# Editing a minibinder against a TetR family transcriptional regulator

The target is a TetR family transcriptional regulator.

Target sequence: MTSKATRSSKGASDKLARKNASPAEKPATVTKRPVQKNGVASSVNGKVRPNKRSEETVTNILSATEEVVLRSGADRISILDVCQVAGVSRGTFYRYFSSQEDLLDTFSRHKRDSFHESLALALGDIADPDARLNALITYLDNYLEQSRARRLLVVAPDYALGFFRRIFHDSIVRFQDLLGIVFDEWDARLGIKIDRELVCEMIIRYVLSEVLVPEGVSRRLLPVRVRKLVVALTVGSTSRSRR

Starting binder sequence: ENPLDGLTEEQFDALFQQFDRATRRRIAFYLFRQADDLERESDRTGDPEVFEEAQRTFLQGDRILFLP

The two are predicted to dock like this:
């Protein structure tokens, strides 16, 4: 439970001039590894490849994982409980996931991608800049009201904090893509070049702050508060600090 | 009290579209300052009607600033 491995850059030791010039390497590792071991099972080359049925199985396991994590926390997740909720055998589970850590890493990426897919769907083809921003704010307000992100923080705090750190940079990039036409129009109307990365970063930090420190009734003010943040950042971009 | 509160969105936009960007920006920042003063007043008095006026005044400035 203690120290989470941080993903820092590893030391640079790349002078492994490993050449593969070994004649003893009829490597039994590849397709040429003869099935000399009579056990047909020992020559299993059945790594799982994505297809529509295996994607559905993975999705079911990930949905079951969310339910189990929310019940018992990520540091106490039971692979057996996940299998039971998902309706799969442990053999089937291990075909797709090598460990609890692998499962939680995949689950994290799945949650990140699902959030942004749902957000993109909510924005759809809205081309009007003000309507598009309002749709994003509305989506964020609903997300905060459902409290799922906060519930995760309560039941699995180490995992939740790691998850928020993992998705932060990616979310800044994705918000910039989703709001590109909004920023293009604002740049044109204001005659400036808005620092869109900074605007998107501040919106995301505001949402994370509301997850960590909810303000109750102030949530009704989310649309106004987001507009205030945007306005403040555009003023900062124009060098208003000149005294 | 605030004469802008009586305007429809169409009337509001038509009024401010008569001005150039520099004038719109000046008017918007005047309203932002008024909204800030109102919000400070609501913090002192706890008056929820003053707080709502502050938010409404801010949104009027925001609409003017970003008007096409």
């Amino acid at each position: 439970m203690t120290s989470k491995a941080t993903r820092s850059s590893k030391g640079a030791s790349d002078k492994l001039a490993r050449k593969n010039a070994s004649p003893a390497e009829k490597p039994a590792t590849v397709t040429k590894r003869p099935v000399q071991k009579n056990g047909v099972a020992s020559s299993v080359n059945g790594k799982v490849r994505p297809n529509k049925r295996s994607e559905e199985t993975v999705t079911n396991i990930l949905s079951a994982t969310e339910e189990v994590v929310l019940r018992s926390g990520a540091d106490r997740i039971s692979i057996l409980d996940v299998c039971q909720v998902a309706g799969v055998s442990r053999g089937t589970f291990y075909r797709y996931f090598s460990s609890q850590e692998d499962l939680l890493d995949t689950f994290s990426r799945h949650k990140r991608d699902s959030f942004h897919e749902s957000l993109a769907l909510a924005l759809g083809d809205i081309a009007d800049p003000d309507a598009r921003l309002n749709a994003l704010i509305t989506y964020l307000d609903n997300y905060l009201e459902q409290s799922r992100a906060r519930r995760l923080l309560v039941v699995a705090p180490d995992y939740a904090l790691g998850f928020f750190r993992r998705i932060f940079h990616d979310s800044i990039v994705r918000f910039q893509d989703l709001l590109g036409i909004v920023f293009d129009e604002w740049d044109a109307r204001l005659g400036i070049k808005i620092d869109r990365e900074l605007v998107c970063e501040m919106i995301i930090r505001y949402v994370l702050s509301e997850v960590l420190v909810p303000e109750g009734v102030s949530r009704r003010l989310l649309p106004v508060r987001v507009r205030k943040l945007v306005v403040a950042l555009t003023v900062g971009s124009t060098s208003r600090s000149r005294r | 009290e605030n004469p802008l509160d009586g305007l429809t969105e169409e009337q509001f936009d038509a009024l401010f579209q008569q001005f150039d960007r520099a004038t719109r920006r000046r008017i918007a920042f005047y309203l932002f300052r008024q909204a800030d003063d109102l919000e400070r007043e609501s913090d002192r008095t706890g008056d929820p009607e003053v707080f709502e006026e502050a938010q409404r005044t801010f949104l009027q400035g925001d609409r003017i600033l970003f008007l096409p």

Every structure and binding outcome here comes from computation, not from experiment.

## 1. L59R

L59R is less likely to bind than the starting design, our first reference, by the model. Leucine 59, on the binder's third helix, rests against the target's V224, whereas the mutant has no reliable predicted placement. A charged arginine is probably a poor partner for valine's nonpolar side chain.

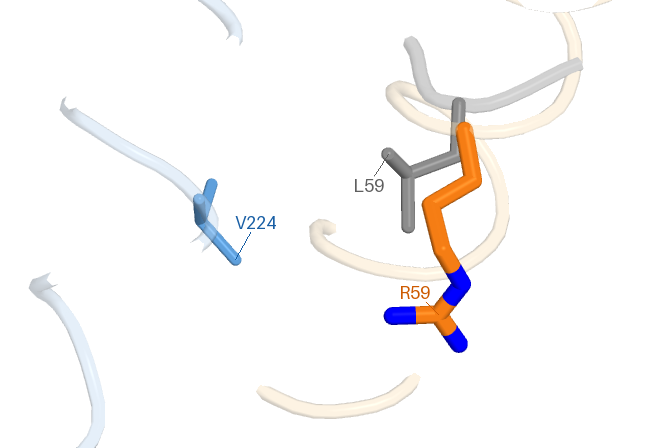
L59R beside target V224, with the old side chain gray, the new one orange and target residues blue. Dashes in these pictures mark polar contacts in a single prediction; only those that persist from model to model count as bonds in the text.

## 2. D62K

Predicted binding is weaker with D62K. In the reference, this third-helix aspartate lies against the target's R227 and forms a salt bridge with it. Lysine reverses the charge, so repulsion may be why the model cannot settle on a complex.

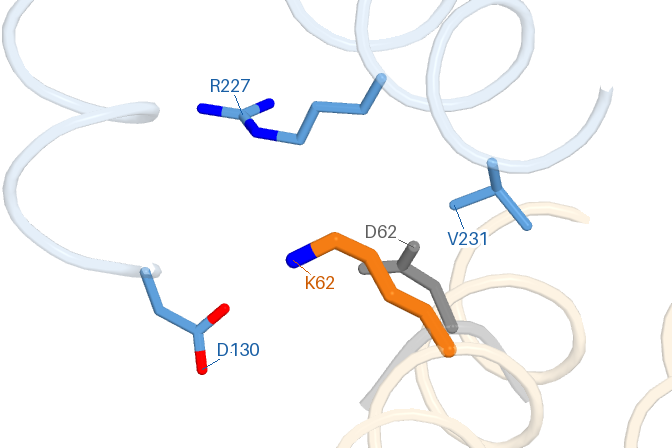
D62K with target D130, R227 and V231.

## 3. F58R

The calculation disfavors F58R. The ring of F58, also on the third helix, contacts the target's V224, R227, K228 and V231. Arginine would put a positive charge among two valines and two basic residues, a plausible reason that its binding mode is uncertain.

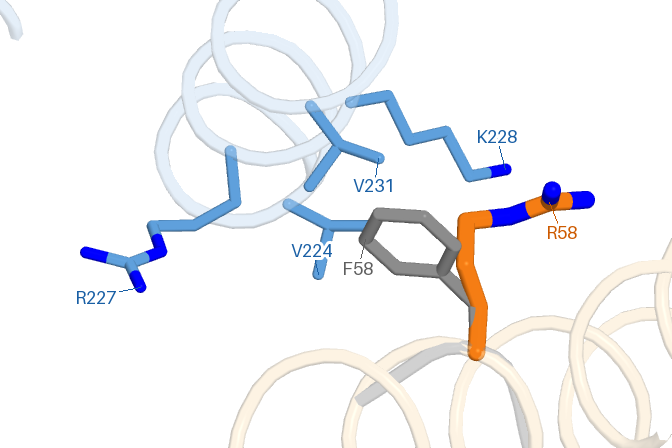
F58R overlaid on the reference pose, with target V224, R227, K228 and V231.

## 4. F66L

With F66L, predicted binding is weaker. Near the end of the third helix, F66 nestles against the target's W186, L190 and V230, while its backbone hydrogen-bonds to target R189. Leucine is still hydrophobic, yet gives no dependable complex, suggesting that the ring's size or flat shape matters.

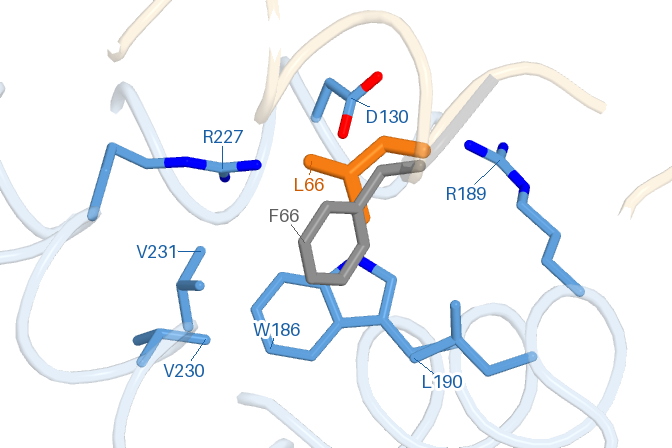
F66L overlaid on the reference pose, with target residues including W186, R189, L190 and V230.

## 5. F32L

F32L is less likely to bind, by the model. F32 reaches from the binder's second helix to the target's V231. The mutant cannot be placed with confidence, perhaps because the smaller leucine covers that valine less well.

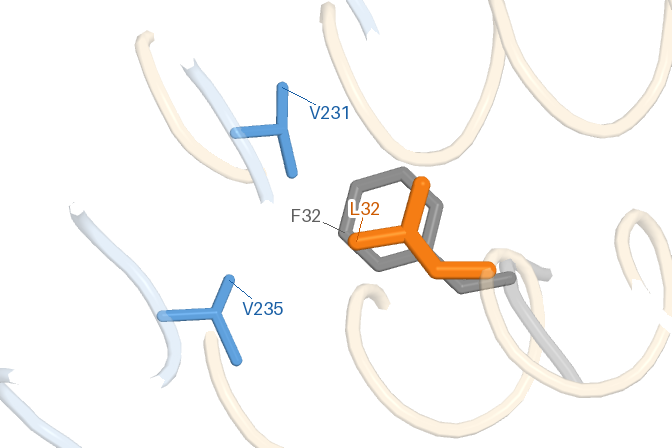
F32L with target V231 and V235.

## 6. F58E

F58E is disfavored by the calculation. Glutamate could in principle pair with the target's R227 or K228, but no convincing complex emerges. With both charges now tried, the likelier problem is losing the ring that spans target V224 and V231.

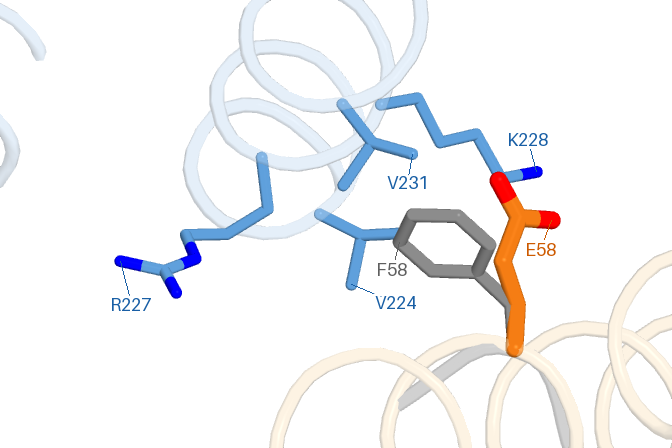
F58E overlaid on the reference pose, with target V224, R227, K228 and V231.

## 7. D62S

D62S leaves predicted binding about the same, and the reference stands. Serine gives up the salt bridge and only grazes the target's R227 and V231. That bridge evidently adds little overall, so lysine's result probably reflects what it introduced more than what it removed.

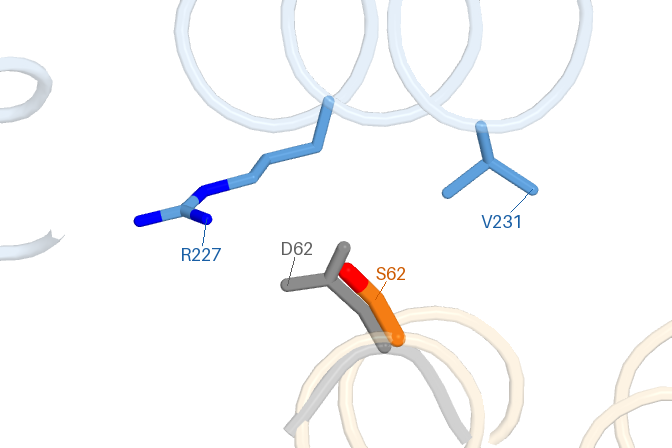
D62S with target R227 and V231.

## 8. R21F

Predicted binding weakens with R21F. On the second helix, R21 leans on the target's R189 and hydrogen-bonds to its backbone. A phenyl ring cannot make that bond and may suit this polar spot poorly, although the mutant's placement is too uncertain to confirm a cause.

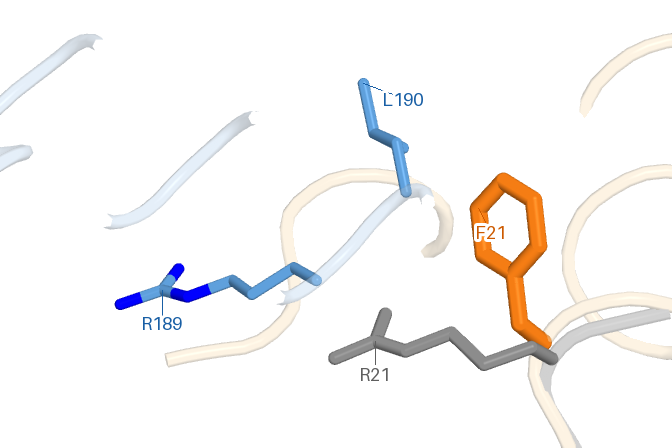
R21F overlaid on the reference pose, with target R189 and L190.

## 9. L65F

The model rates L65F less likely to bind. L65, on the third helix, touches the target's L190, and phenylalanine yields no trustworthy arrangement of the two chains. Both side chains are nonpolar, and the contacts do not explain the decline.

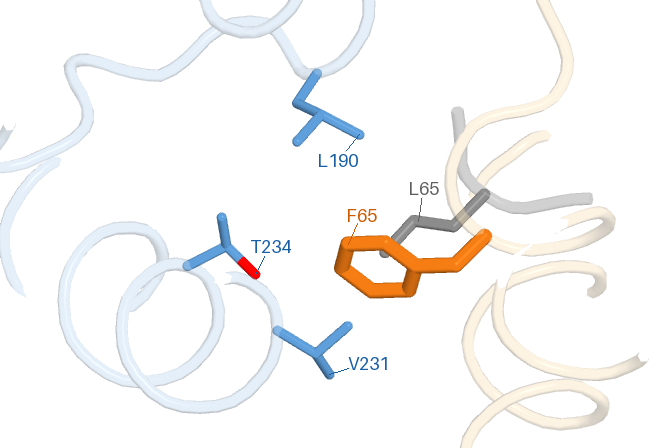
L65F with target L190, V231 and T234.

## 10. E39K

For E39K, predicted binding is weaker. E39 on the second helix forms a salt bridge with the target's K228. The edit turns an attractive pair into like charges, which may be why the model finds no well-defined complex.

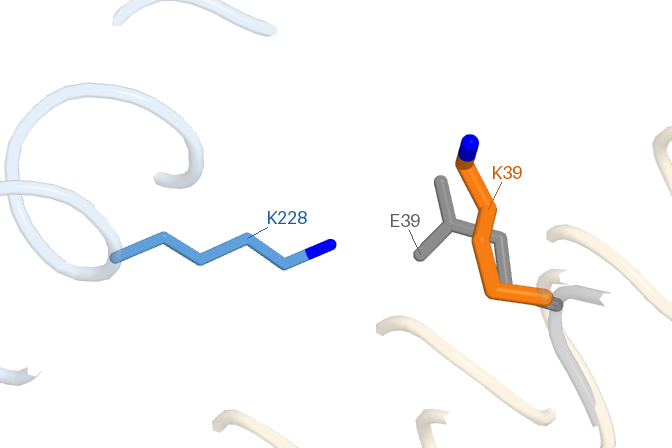
E39K overlaid on the reference pose, with target K228.

## 11. L67F

The calculation rates L67F about level with the reference, so the edit is not kept. In the binder's terminal loop, either side chain merely brushes the target's R189. Binder R21 shifts its packing from target R189 to L190. Position 67 appears too peripheral for a ring to add much.

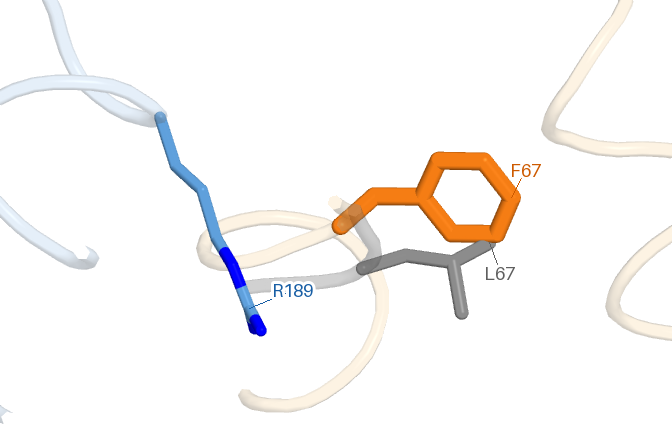
L67F with target R189.

## 12. F51Y

F51Y is disfavored in the calculation. F51, on the third helix, sits against the target's L221, and the tyrosine mutant has no clear binding mode. Its only addition is a hydroxyl, which may be costly to accommodate beside a nonpolar leucine.

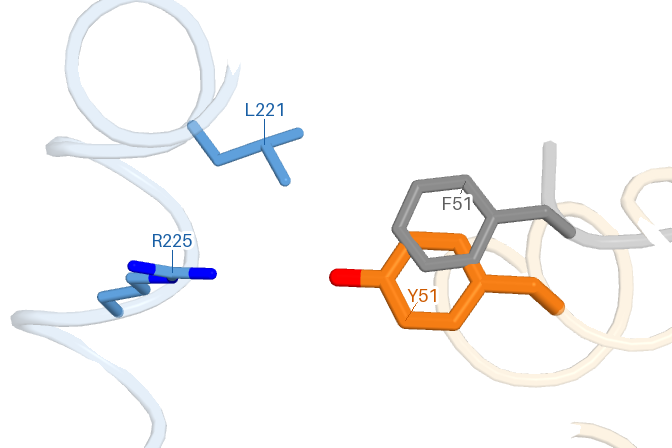
F51Y with target L221 and R225.

## 13. F66V

Predicted binding is also weaker for F66V. The short, branched valine, like leucine before it, leaves the complex uncertain. Either could still offer a backbone hydrogen bond, so the shared problem is probably poorer filling of the space among target W186, L190 and V230.

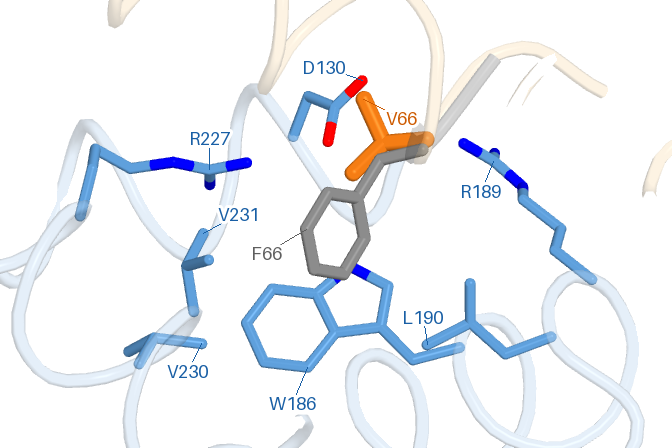
F66V overlaid on the reference pose, with target residues including W186, R189, L190 and V230.

## 14. D62W

D62W is far more likely to bind, by the model, and becomes the reference. Aspartate engaged only the target's R227, while tryptophan lies against R227, W186, V230 and V231. Its broad ring seems to cover a largely hydrophobic surface that aspartate and serine left unused, more than repaying the lost salt bridge.

Elsewhere, binder F66 gains packing against target R189, while binder P68 loses its contact with that residue and binder R21 loses its hydrogen bond to it.

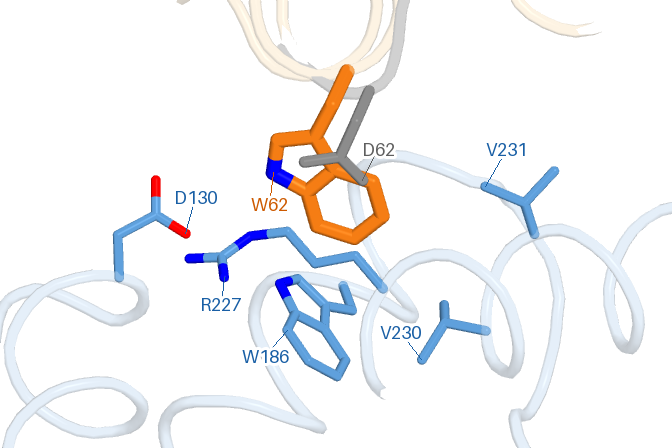
D62W with target D130, W186, R227, V230 and V231.

## 15. W62E

Against the new reference, W62E has much weaker predicted binding. Glutamate restores a salt bridge to the target's R227 and touches V231, but no longer reaches W186 or V230. Binder Q55 also trades its hydrogen bond to target K228 for contact with V224, which binder F58 stops touching. Charge pairing at position 62 appears to be no substitute for broad aromatic packing.

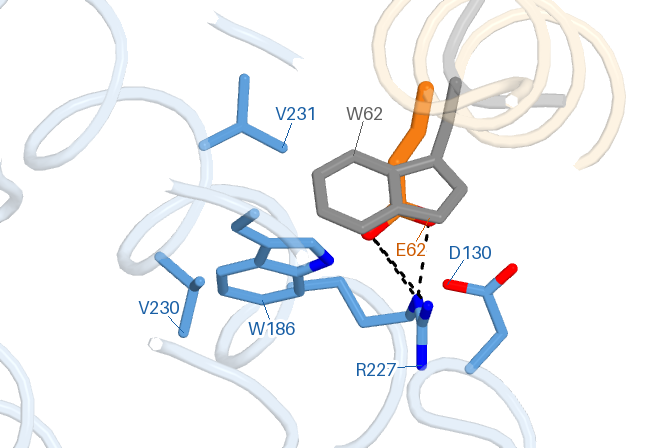
W62E with target D130, W186, R227, V230 and V231.

## 16. F58A

The calculation strongly disfavors F58A, made with W62 in place. Alanine leaves only a methyl group where the ring met target V224, R227, K228 and V231, and the binder's placement becomes unreliable. Since this edit adds no charge, it supports the inference that the ring itself is needed.

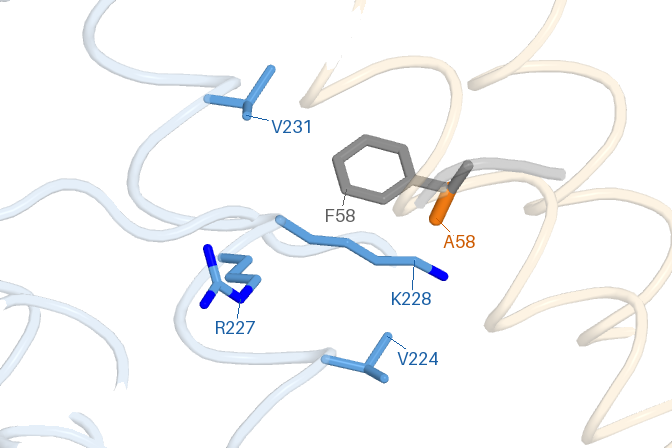
F58A with target V224, R227, K228 and V231.

## 17. L65Y

Predicted binding is far stronger with L65Y, which joins W62 in the reference. Tyrosine keeps leucine's contact with the target's L190, extends to V231 and T234, and hydrogen-bonds to T234. Binder R21 regains its hydrogen bond to the backbone of target R189, and binder P68 touches that residue again. Binder F66 shifts packing from R189 to target V230, and binder Q55 loses its bond to target K228.

The contrast with L65F suggests that the hydroxyl matters. However, phenylalanine was tried with D62 and tyrosine with W62, so the comparison does not isolate it.

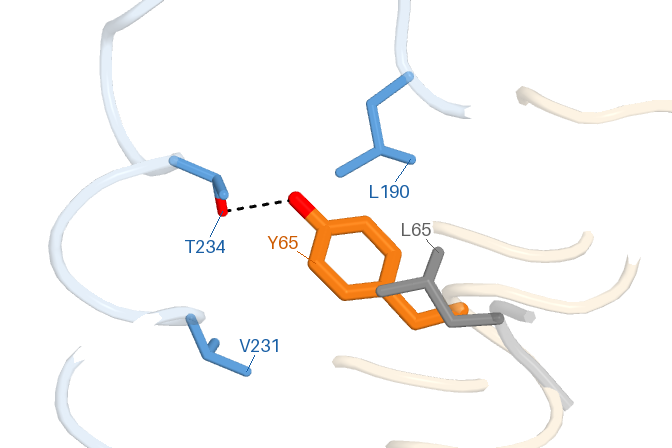
L65Y with target L190, V231 and T234.

## The resulting design

The best design overall is D62W/L65Y, with far stronger predicted binding than the start and a confidently modelled interface. In this complex, binder W62 also hydrogen-bonds to target D130, and binder E52 forms a salt bridge with target R220.

Final binder sequence: ENPLDGLTEEQFDALFQQFDRATRRRIAFYLFRQADDLERESDRTGDPEVFEEAQRTFLQGWRIYFLP

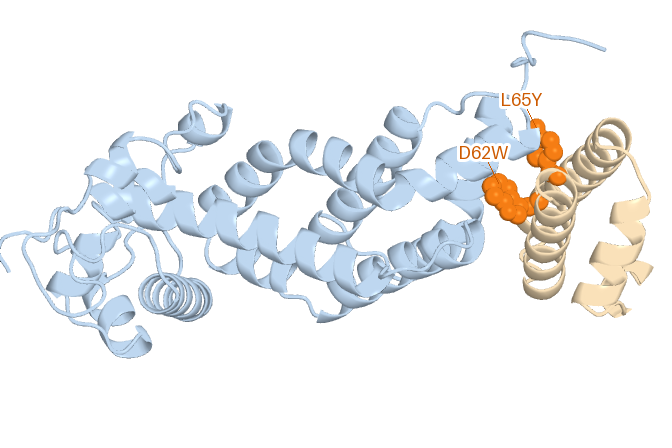
The whole final complex, with the target pale blue, the binder pale orange and the side chains changed by D62W/L65Y as orange spheres.

## What this target wants from a binder

The predictions favor a row of aromatic side chains on the binder's third helix, covering a helical target surface of nonpolar residues and long basic side chains. They favor phenylalanine at 58 over target V224 and V231, and at 66 against W186, L190 and V230. Between these, tryptophan at 62 spans target W186, R227, V230 and V231, while tyrosine at 65 combines packing with a hydrogen bond to T234.

Around that core, the model prefers to keep binder F32, F51 and L59 against target V231, L221 and V224, respectively. It also favors an acid at 39 facing target K228, and arginine at 21 by the backbone of target R189. Position 67 seems to matter little.

The calculations argue against shrinking the rings at 32, 58 or 66, charging 58 or 59, adding a hydroxyl at 51, or placing lysine at 39 or 62. Nor is every ring welcome, since phenylalanine is disfavored at 21 and, with D62 present, at 65. Even beside a target arginine, as at position 62, a well-fitting aromatic can be favored over a salt bridge.